Student: How does a binder grip a site where oily side chains sit among charged and polar ones? The target is a PadR-family DNA-binding transcriptional regulator from Halobacteria.

Target sequence: MSEVFFNLTGFQRDLLYVIADLQQPSGQSVKDAYEISSNAEISDARLYPNLDTLVDEGLLEKGNLDRRTNFYSITERGVEALGTRRTWEDKLLQTEEDQNSIPVSNRS

Starting 70-residue minibinder: QNIDGLTPAERAEFEAALRGFRRDLEEAKAAGEHPSNVSYIAVANVLRRAGYHDDYKALKRLLEEELAAQ

Co-folded model of the target and the binder:
Amino acid sequence: MSEVFFNLTGFQRDLLYVIADLQQPSGQSVKDAYEISSNAEISDARLYPNLDTLVDEGLLEKGNLDRRTNFYSITERGVEALGTRRTWEDKLLQTEEDQNSIPVSNRS
Amino acid sequence: QNIDGLTPAERAEFEAALRGFRRDLEEAKAAGEHPSNVSYIAVANVLRRAGYHDDYKALKRLLEEELAAQ
């Protein structure tokens, strides 16, 4: 389990989900998508420092689509963190369909 | 697909937002910036308030189809 994901704010987690869905968004596209989903405005002053934190934690990478365009991509570590959180949430909510975690899996 | 379900007031709002978006695209291209840096929010919100979708990707796709038809 990635401890980094449990230390994220809800906003940072939302950003990870938005970026995973969009795959390789610009910062503007992340902002637009978040604002549509939340029906609330966010400032650049809130958005970009949080994106930078996620990059610093290794959950996002920041690249350059061309010489004037930044983009963000979720890293493999970021995908793993989301997957770990989702599995944990599913277990707590009893929504995970795979209930075959029976300890007798070593039948051979 | 055409966006046909807008009221006259929504249509006026949509067309105004679309003109702003097209202007922003022209300015971005003149500055050498990629179109992905241009905000879709104003146009997307008109469509969202009109009841088309609550999802950004769906709203953006609908807008892009409308732009291609023009």
């Amino acid at each position: 389990m990635s401890e980094v994901f449990f230390n994220l704010t809800g906003f940072q987690r939302d950003l990870l989900y938005v970026i995973a869905d969009l795959q390789q968004p610009s910062g503007q596209s992340v902002k637009d998508a978040y604002e549509i989903s939340s029906n609330a405005e966010i400032s650049d002053a809130r958005l970009y420092p949080n994106l930078d934190t996620l990059v610093d934690e290794g959950l996002l990478e920041k690249g350059n689509l061309d010489r004037r365009t930044n983009f963000y991509s979720i890293t493999e570590r970021g995908v793993e963190a989301l997957g770990t959180r989702r599995t944990w949430e599913d277990k707590l909510l009893q929504t995970e369909e795979d209930q075959n975690s029976i300890p007798v899996s070593n039948r051979s | 697909q055409n966006i046909d379900g807008l009221t006259p007031a929504e249509r006026a709002e949509f067309e105004a937002a679309l003109r702003g978006f097209r202007r922003d695209l022209e300015e971005a291209k003149a500055a050498g910036e990629h179109p992905s840096n241009v905000s879709y929010i104003a146009v997307a919100n008109v469509l969202r308030r009109a009841g088309y979708h609550d999802d950004y990707k769906a709203l953006k796709r609908l807008l892009e189809e409308e732009l291609a038809a023009q």

Tutor: It has to cover nonpolar surface while finding partners for the polar groups it takes from water. Every structure and binding outcome here comes from computation, not measurement. We'll mark the target's residues as such; all others are the binder's.

Student: Should S36D with L59Y bind worse than the start? Loop residue Ser36 makes a backbone hydrogen bond to target Ser26, and Leu59, in helix 3, touches target Ile36.

Tutor: No, it is predicted to bind better, and becomes the current lead. Both contacts persist, while Tyr56 gains packing and a hydrogen bond with target Ser29, so the benefit may be indirect.

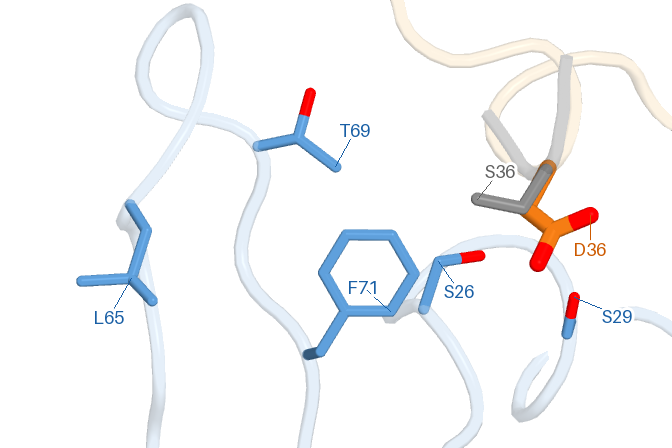
S36D near target Ser26 and Ser29, with the old side chain gray, the new orange and target residues blue. Each close-up shows one of several predicted models, with close polar atoms joined by dashes; the text goes by what most predictions agree on, which may be fewer bonds.

Student: Are Y40R, D54I and K57A bad news? Tyr40's backbone, in helix 2, bonds to target Asp32, and loop residue Asp54 grazes target Ile36. Lys57, in helix 3, salt-bridges target Asp21 and touches target Leu22.

Tutor: Yes, predicted binding suffers against the current lead. Arg40 keeps the backbone bond and Ile54 meets target Ile36, but Ala57 loses contact and Tyr56 leaves target Ser29. The missing salt bridge plausibly contributes.

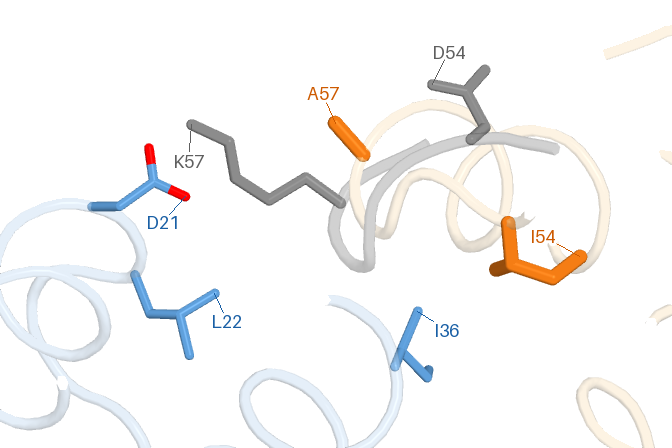
K57A and D54I with target Asp21, Leu22 and Ile36.

Student: What's the likely effect of D54L with Y59L? Asp54 skims target Ile36, and Tyr59 rests against it.

Tutor: A predicted gain, making this mutant the current lead. Both leucines only brush target Ile36, and Ile41 leaves it. The gain may arise elsewhere: Glu33 now salt-bridges target Arg68, and Arg48 lies against target Asn39.

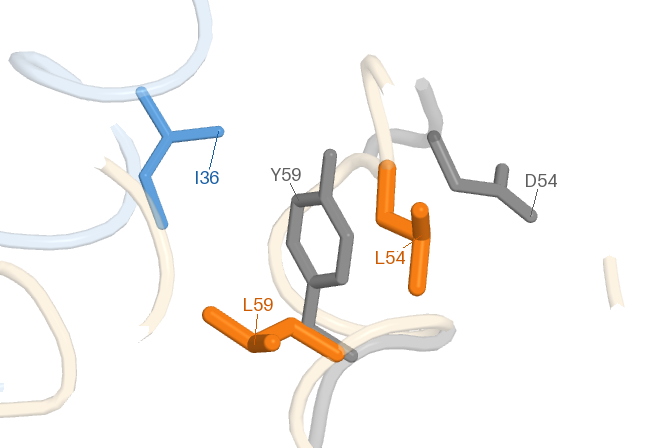
Y59L and D54L beside target Ile36.

Student: Do H34N and K57F improve, impair or maintain binding? Loop residue His34 nestles against target Leu65, Thr69 and Phe71, its backbone bonding to target Asp66. Lys57 pairs with target Asp21.

Tutor: They greatly impair predicted binding. Both replacements keep their packing, but the backbone bond and salt bridge go, as do Lys57's hydrogen bond to target Asp21's backbone and Tyr56's contact with target Ile36. Packing alone seems insufficient.

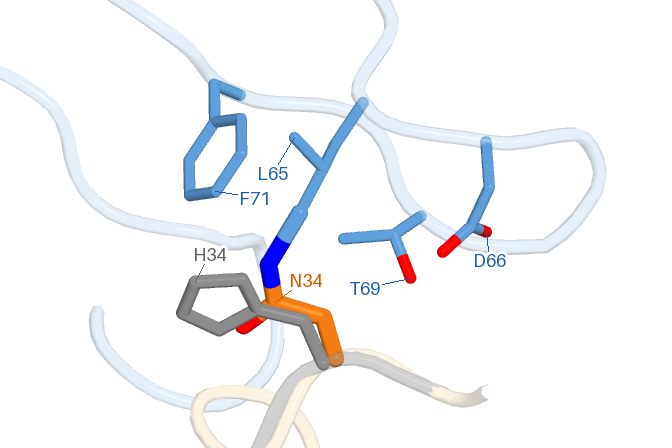
H34N with target Leu65, Asp66, Thr69 and Phe71.

Student: Should A31M, N37D and S39D bind worse? Ala31, in helix 1, grazes target Arg68. In the loop, Asn37 hydrogen-bonds to target Thr69, and Ser39 to target Asp32.

Tutor: Yes, far worse by prediction, with no reliable placement of the binder. Repulsion between Asp39 and target Asp32 is one possible cause.

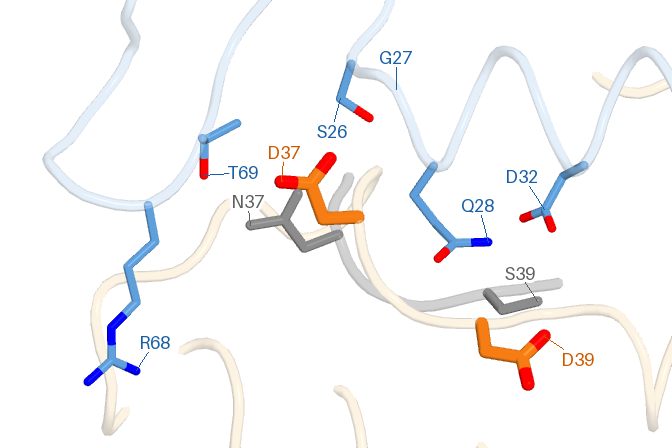
N37D and S39D laid onto the current lead's pose, near target Gln28, Asp32 and Thr69.

Student: Is Y56A with L59Q bad news? Tyr56, in helix 3, spans target Leu22, Ser29, Asp32, Ala33 and Ile36; Leu59 just reaches that isoleucine.

Tutor: Yes, modelled binding suffers. Ala56 retains only target Ala33, and Gln59 has no lasting contact. Asp36 engages target Ser26 more closely, but apparently cannot make up for the lost packing.

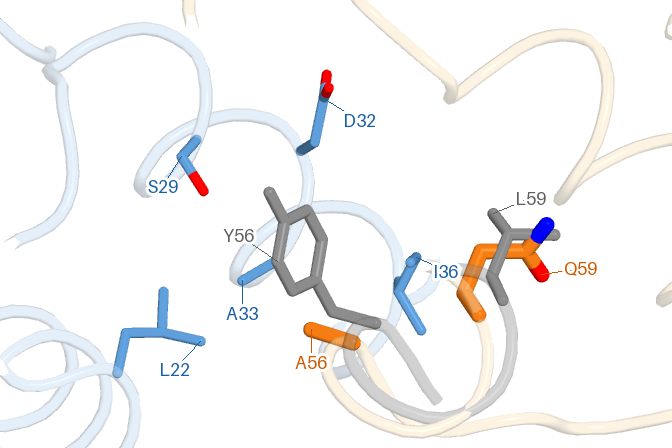
Y56A and L59Q with target Leu22, Ala33 and Ile36.

Student: What's the likely effect of N37D with D55G? Asn37 bonds to target Thr69, and loop residue Asp55 skims target Ile36.

Tutor: No real change is predicted, so the current lead stays. Asp37 keeps the bond, and Gly55 remains peripheral. Aspartate resembles asparagine in shape and also accepts hydrogen bonds, suggesting that the earlier triple replacement suffered more from S39D or A31M.

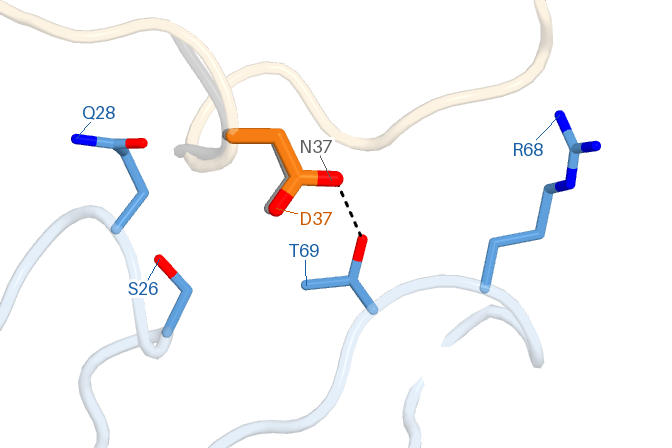
N37D near target Arg68 and Thr69.

Student: Estimate how Y56F with L59Q fares. Tyr56 hydrogen-bonds to target Ser29, and Leu59 brushes target Ile36.

Tutor: The pair is expected to impair binding. Phe56 keeps the ring's packing without that bond, and Gln59 loses contact. The hydroxyl may matter, though L59Q could contribute both here and alongside Y56A.

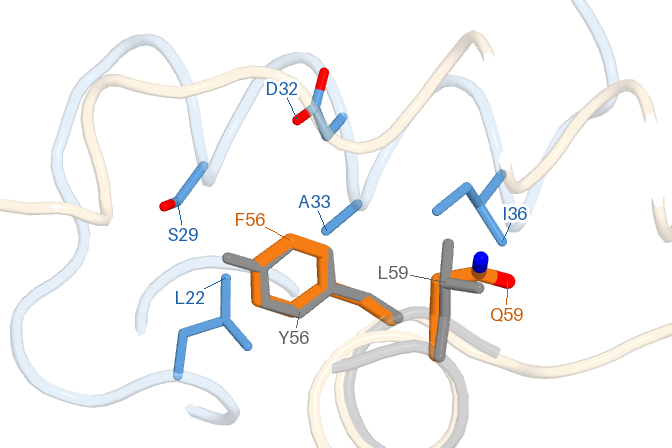
Y56F and L59Q with target Leu22, Ser29 and Ile36.

Student: Should S39T, L54K and K57G bind worse? Ser39 bonds to target Asp32, Leu54 grazes target Ile36, and Lys57 pairs with target Asp21.

Tutor: Yes, the prediction is far worse, and yields no trustworthy complex. Glycine cannot form the salt bridge and may loosen helix 3, while branched threonine may crowd the loop.

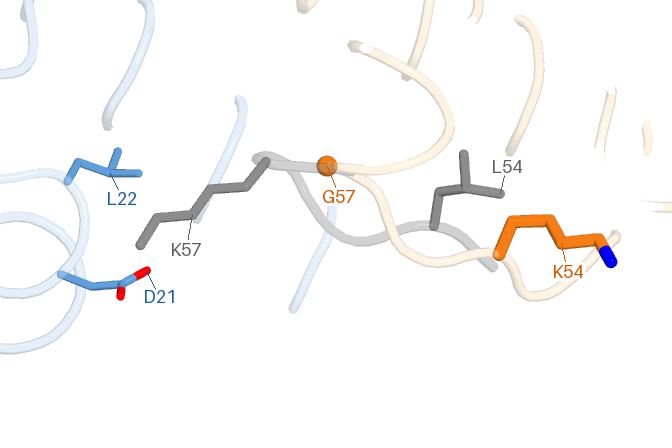
K57G and L54K laid onto the current lead's pose, with target Asp21 and Leu22.

Student: Is S39G with Y56P bad news? Ser39 touches target Gln28 and Asp32, while Tyr56 covers the helical patch around target Ala33.

Tutor: Yes, predicted binding suffers badly, and the binder's position is uncertain. Proline probably disrupts helix 3 as well as removing the ring, and glycine lacks serine's hydroxyl.

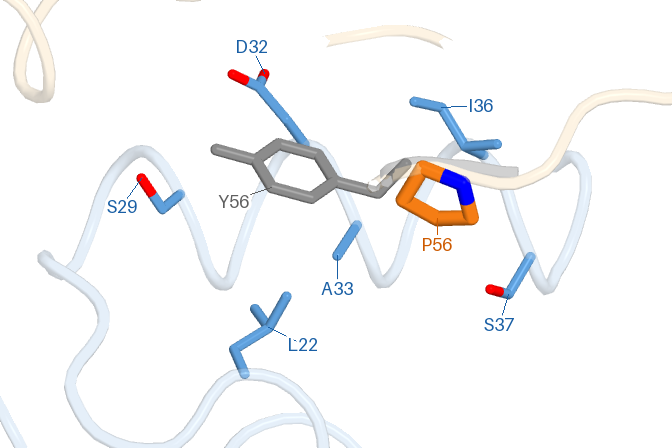
Y56P with target Leu22, Ser29, Ala33 and Ile36.

Student: What's the likely effect of A31W, R48H and Y56V? Ala31 skims target Arg68, Arg48 in helix 2 bonds to target Asn39, and Tyr56 covers that same patch.

Tutor: A large predicted loss, without a dependable binding mode. Valine and histidine may be too short for the old contacts, or tryptophan too bulky.

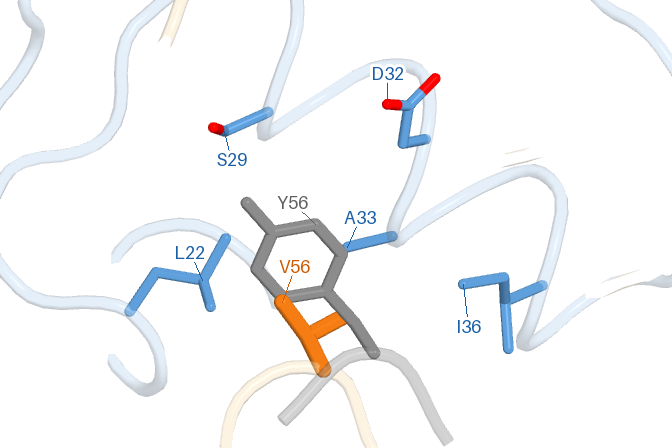
Y56V with target Leu22, Asp32 and Ile36.

Student: Does G32S with S39G improve, impair or maintain binding? Loop residue Gly32 brushes target Asp66; Ser39 touches target Gln28 and bonds to target Asp32.

Tutor: It sharply impairs computed binding. Ser32 still brushes its neighbour, but Gly39 loses the hydrogen bond and most of its contact. That points to Ser39's hydroxyl, although replacing Gly32 could also strain the loop.

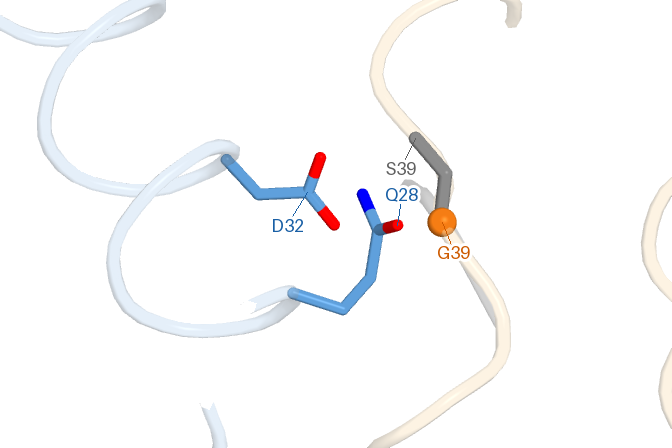
S39G beside target Gln28 and Asp32.

Student: Should S39P with K57M bind worse? The original residues bond to target Asp32 and Asp21, respectively.

Tutor: Yes, far worse in the model. Pro39 retains only target Gln28, and Met57 only target Leu22. Neither side chain can donate a hydrogen bond to an aspartate, which probably explains the loss.

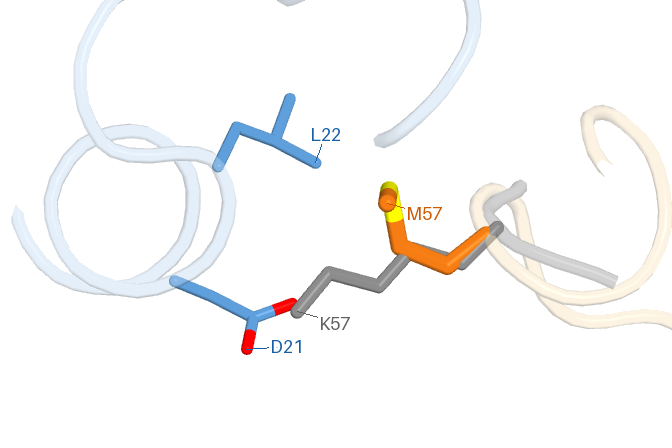
K57M beside target Asp21 and Leu22.

Student: Are H34Y and S39L bad news? His34 sits against target Leu65, Thr69 and Phe71, and Ser39 bonds to target Asp32.

Tutor: Yes, predicted binding falls steeply, with no convincing docked arrangement. Both replacements add bulk where room may be limited, and leucine offers the aspartate no polar partner.

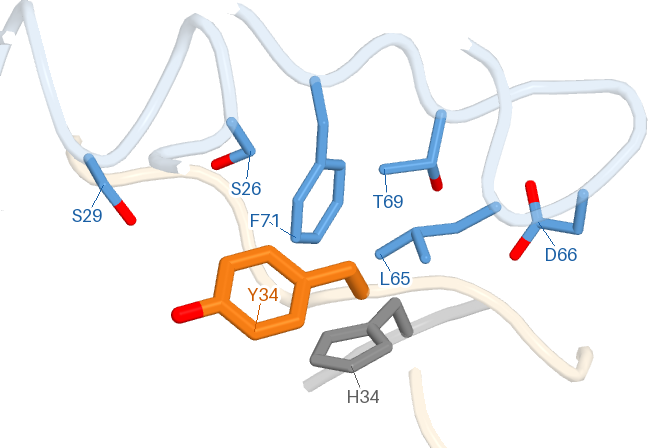
H34Y laid onto the current lead's pose, near target Leu65, Thr69 and Phe71.

Student: What's the likely effect of D24R with A44G? Asp24, in helix 1, has no persistent target contact; Ala44, in helix 2, touches target Ile36.

Tutor: A predicted loss. Neither new residue holds a contact. Glycine removes a packing methyl group and may destabilize the helix, though the charge reversal at position 24 could also matter.

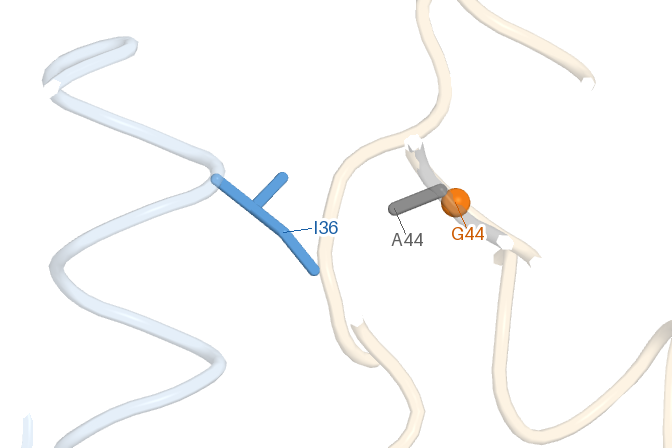
A44G beside target Ile36.

Student: Estimate how A31W with H34I fares. Ala31 grazes target Arg68, and His34 contacts target Leu65, Asp66, Thr69 and Phe71.

Tutor: The pair severely impairs modelled binding, leaving the binder's placement unresolved. Branched isoleucine may fit poorly where a flat ring sits, but tryptophan could also interfere.

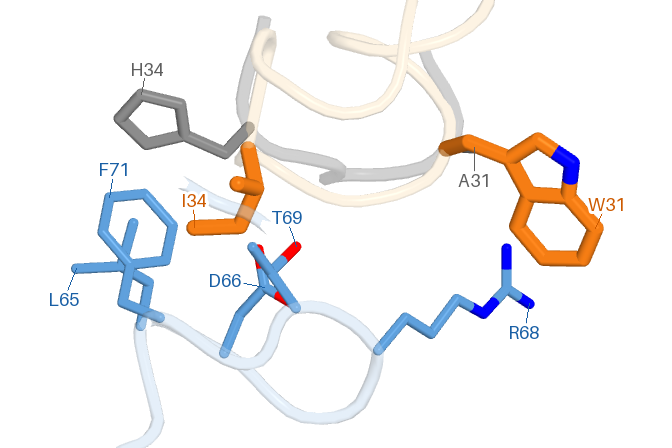
H34I and A31W laid onto the current lead's pose, near target Leu65, Arg68 and Phe71.

Student: Should E33G with D36A bind worse? In the loop, Glu33 salt-bridges target Arg68, and Asp36's backbone bonds to target Ser26.

Tutor: No, it is predicted to bind about the same, and the current lead stays. Ala36 keeps the backbone bond and touches target Phe71, which His34 releases. The salt bridge disappears, so it may be dispensable or offset by the new packing.

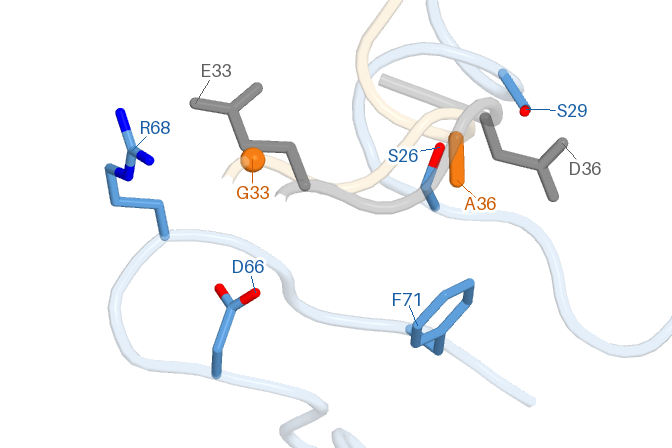
D36A and E33G with target Ser26, Arg68 and Phe71.

Student: Are I3V, R48K and L63V bad news? Arg48 bonds to and lies against target Asn39. Ile3, in a loop, and Leu63, in helix 3, lack stable target contacts.

Tutor: No, good news: predicted binding rises, and this mutant becomes the current lead. Lys48 keeps the hydrogen bond without the packing, and neither valine engages the target. These contacts don't explain the gain.

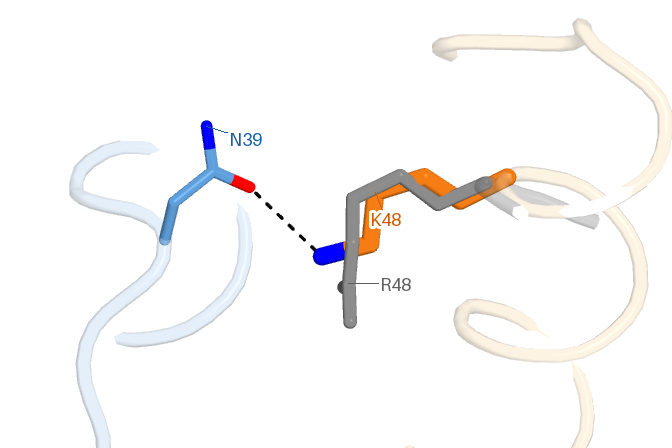
R48K beside target Asn39.

Student: Which design ranks highest overall?

Tutor: That one, carrying I3V, S36D, R48K, D54L and L63V. It is predicted to bind far better than the start, with a confidently modelled interface.

Final sequence: QNVDGLTPAERAEFEAALRGFRRDLEEAKAAGEHPDNVSYIAVANVLKRAGYHLDYKALKRLVEEELAAQ

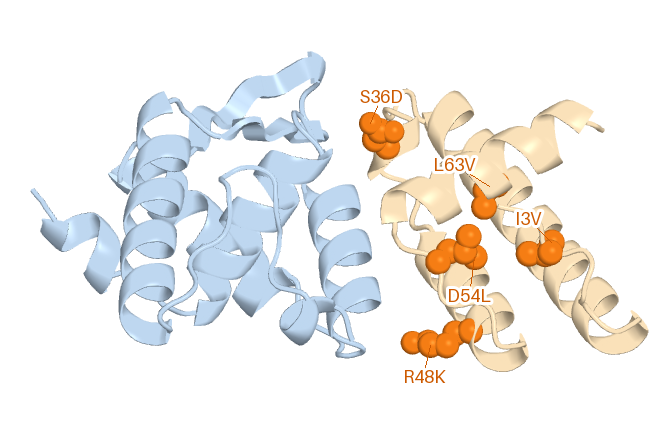
The final complex, with the target pale blue, the binder pale orange and side chains differing from the start as orange spheres.

Student: What does this target want from a binder?

Tutor: The predictions favor partners for two target aspartates: a small hydrogen-bond donor, Ser39, for target Asp32, and a long, positive side chain, Lys57, for target Asp21. They also favor Tyr56, whose ring covers the patch around target Leu22, Ala33 and Ile36 while its hydroxyl can reach target Ser29, and His34's compact ring against target Leu65, Thr69 and Phe71. Supporting these are Ala44 against target Ile36, a hydrogen-bonding side chain at 37 for target Thr69, and lysine or arginine at 48 for target Asn39.

Binder positions 33, 36 and 55 look more tolerant. Since every mutant combines replacements, individual roles remain inferences. Still, the predictions argue against replacing Ser39 or His34, removing Lys57's charge, stripping Tyr56 of its ring or hydroxyl, adding bulk at 31, or putting glycine or proline in the contacting helices.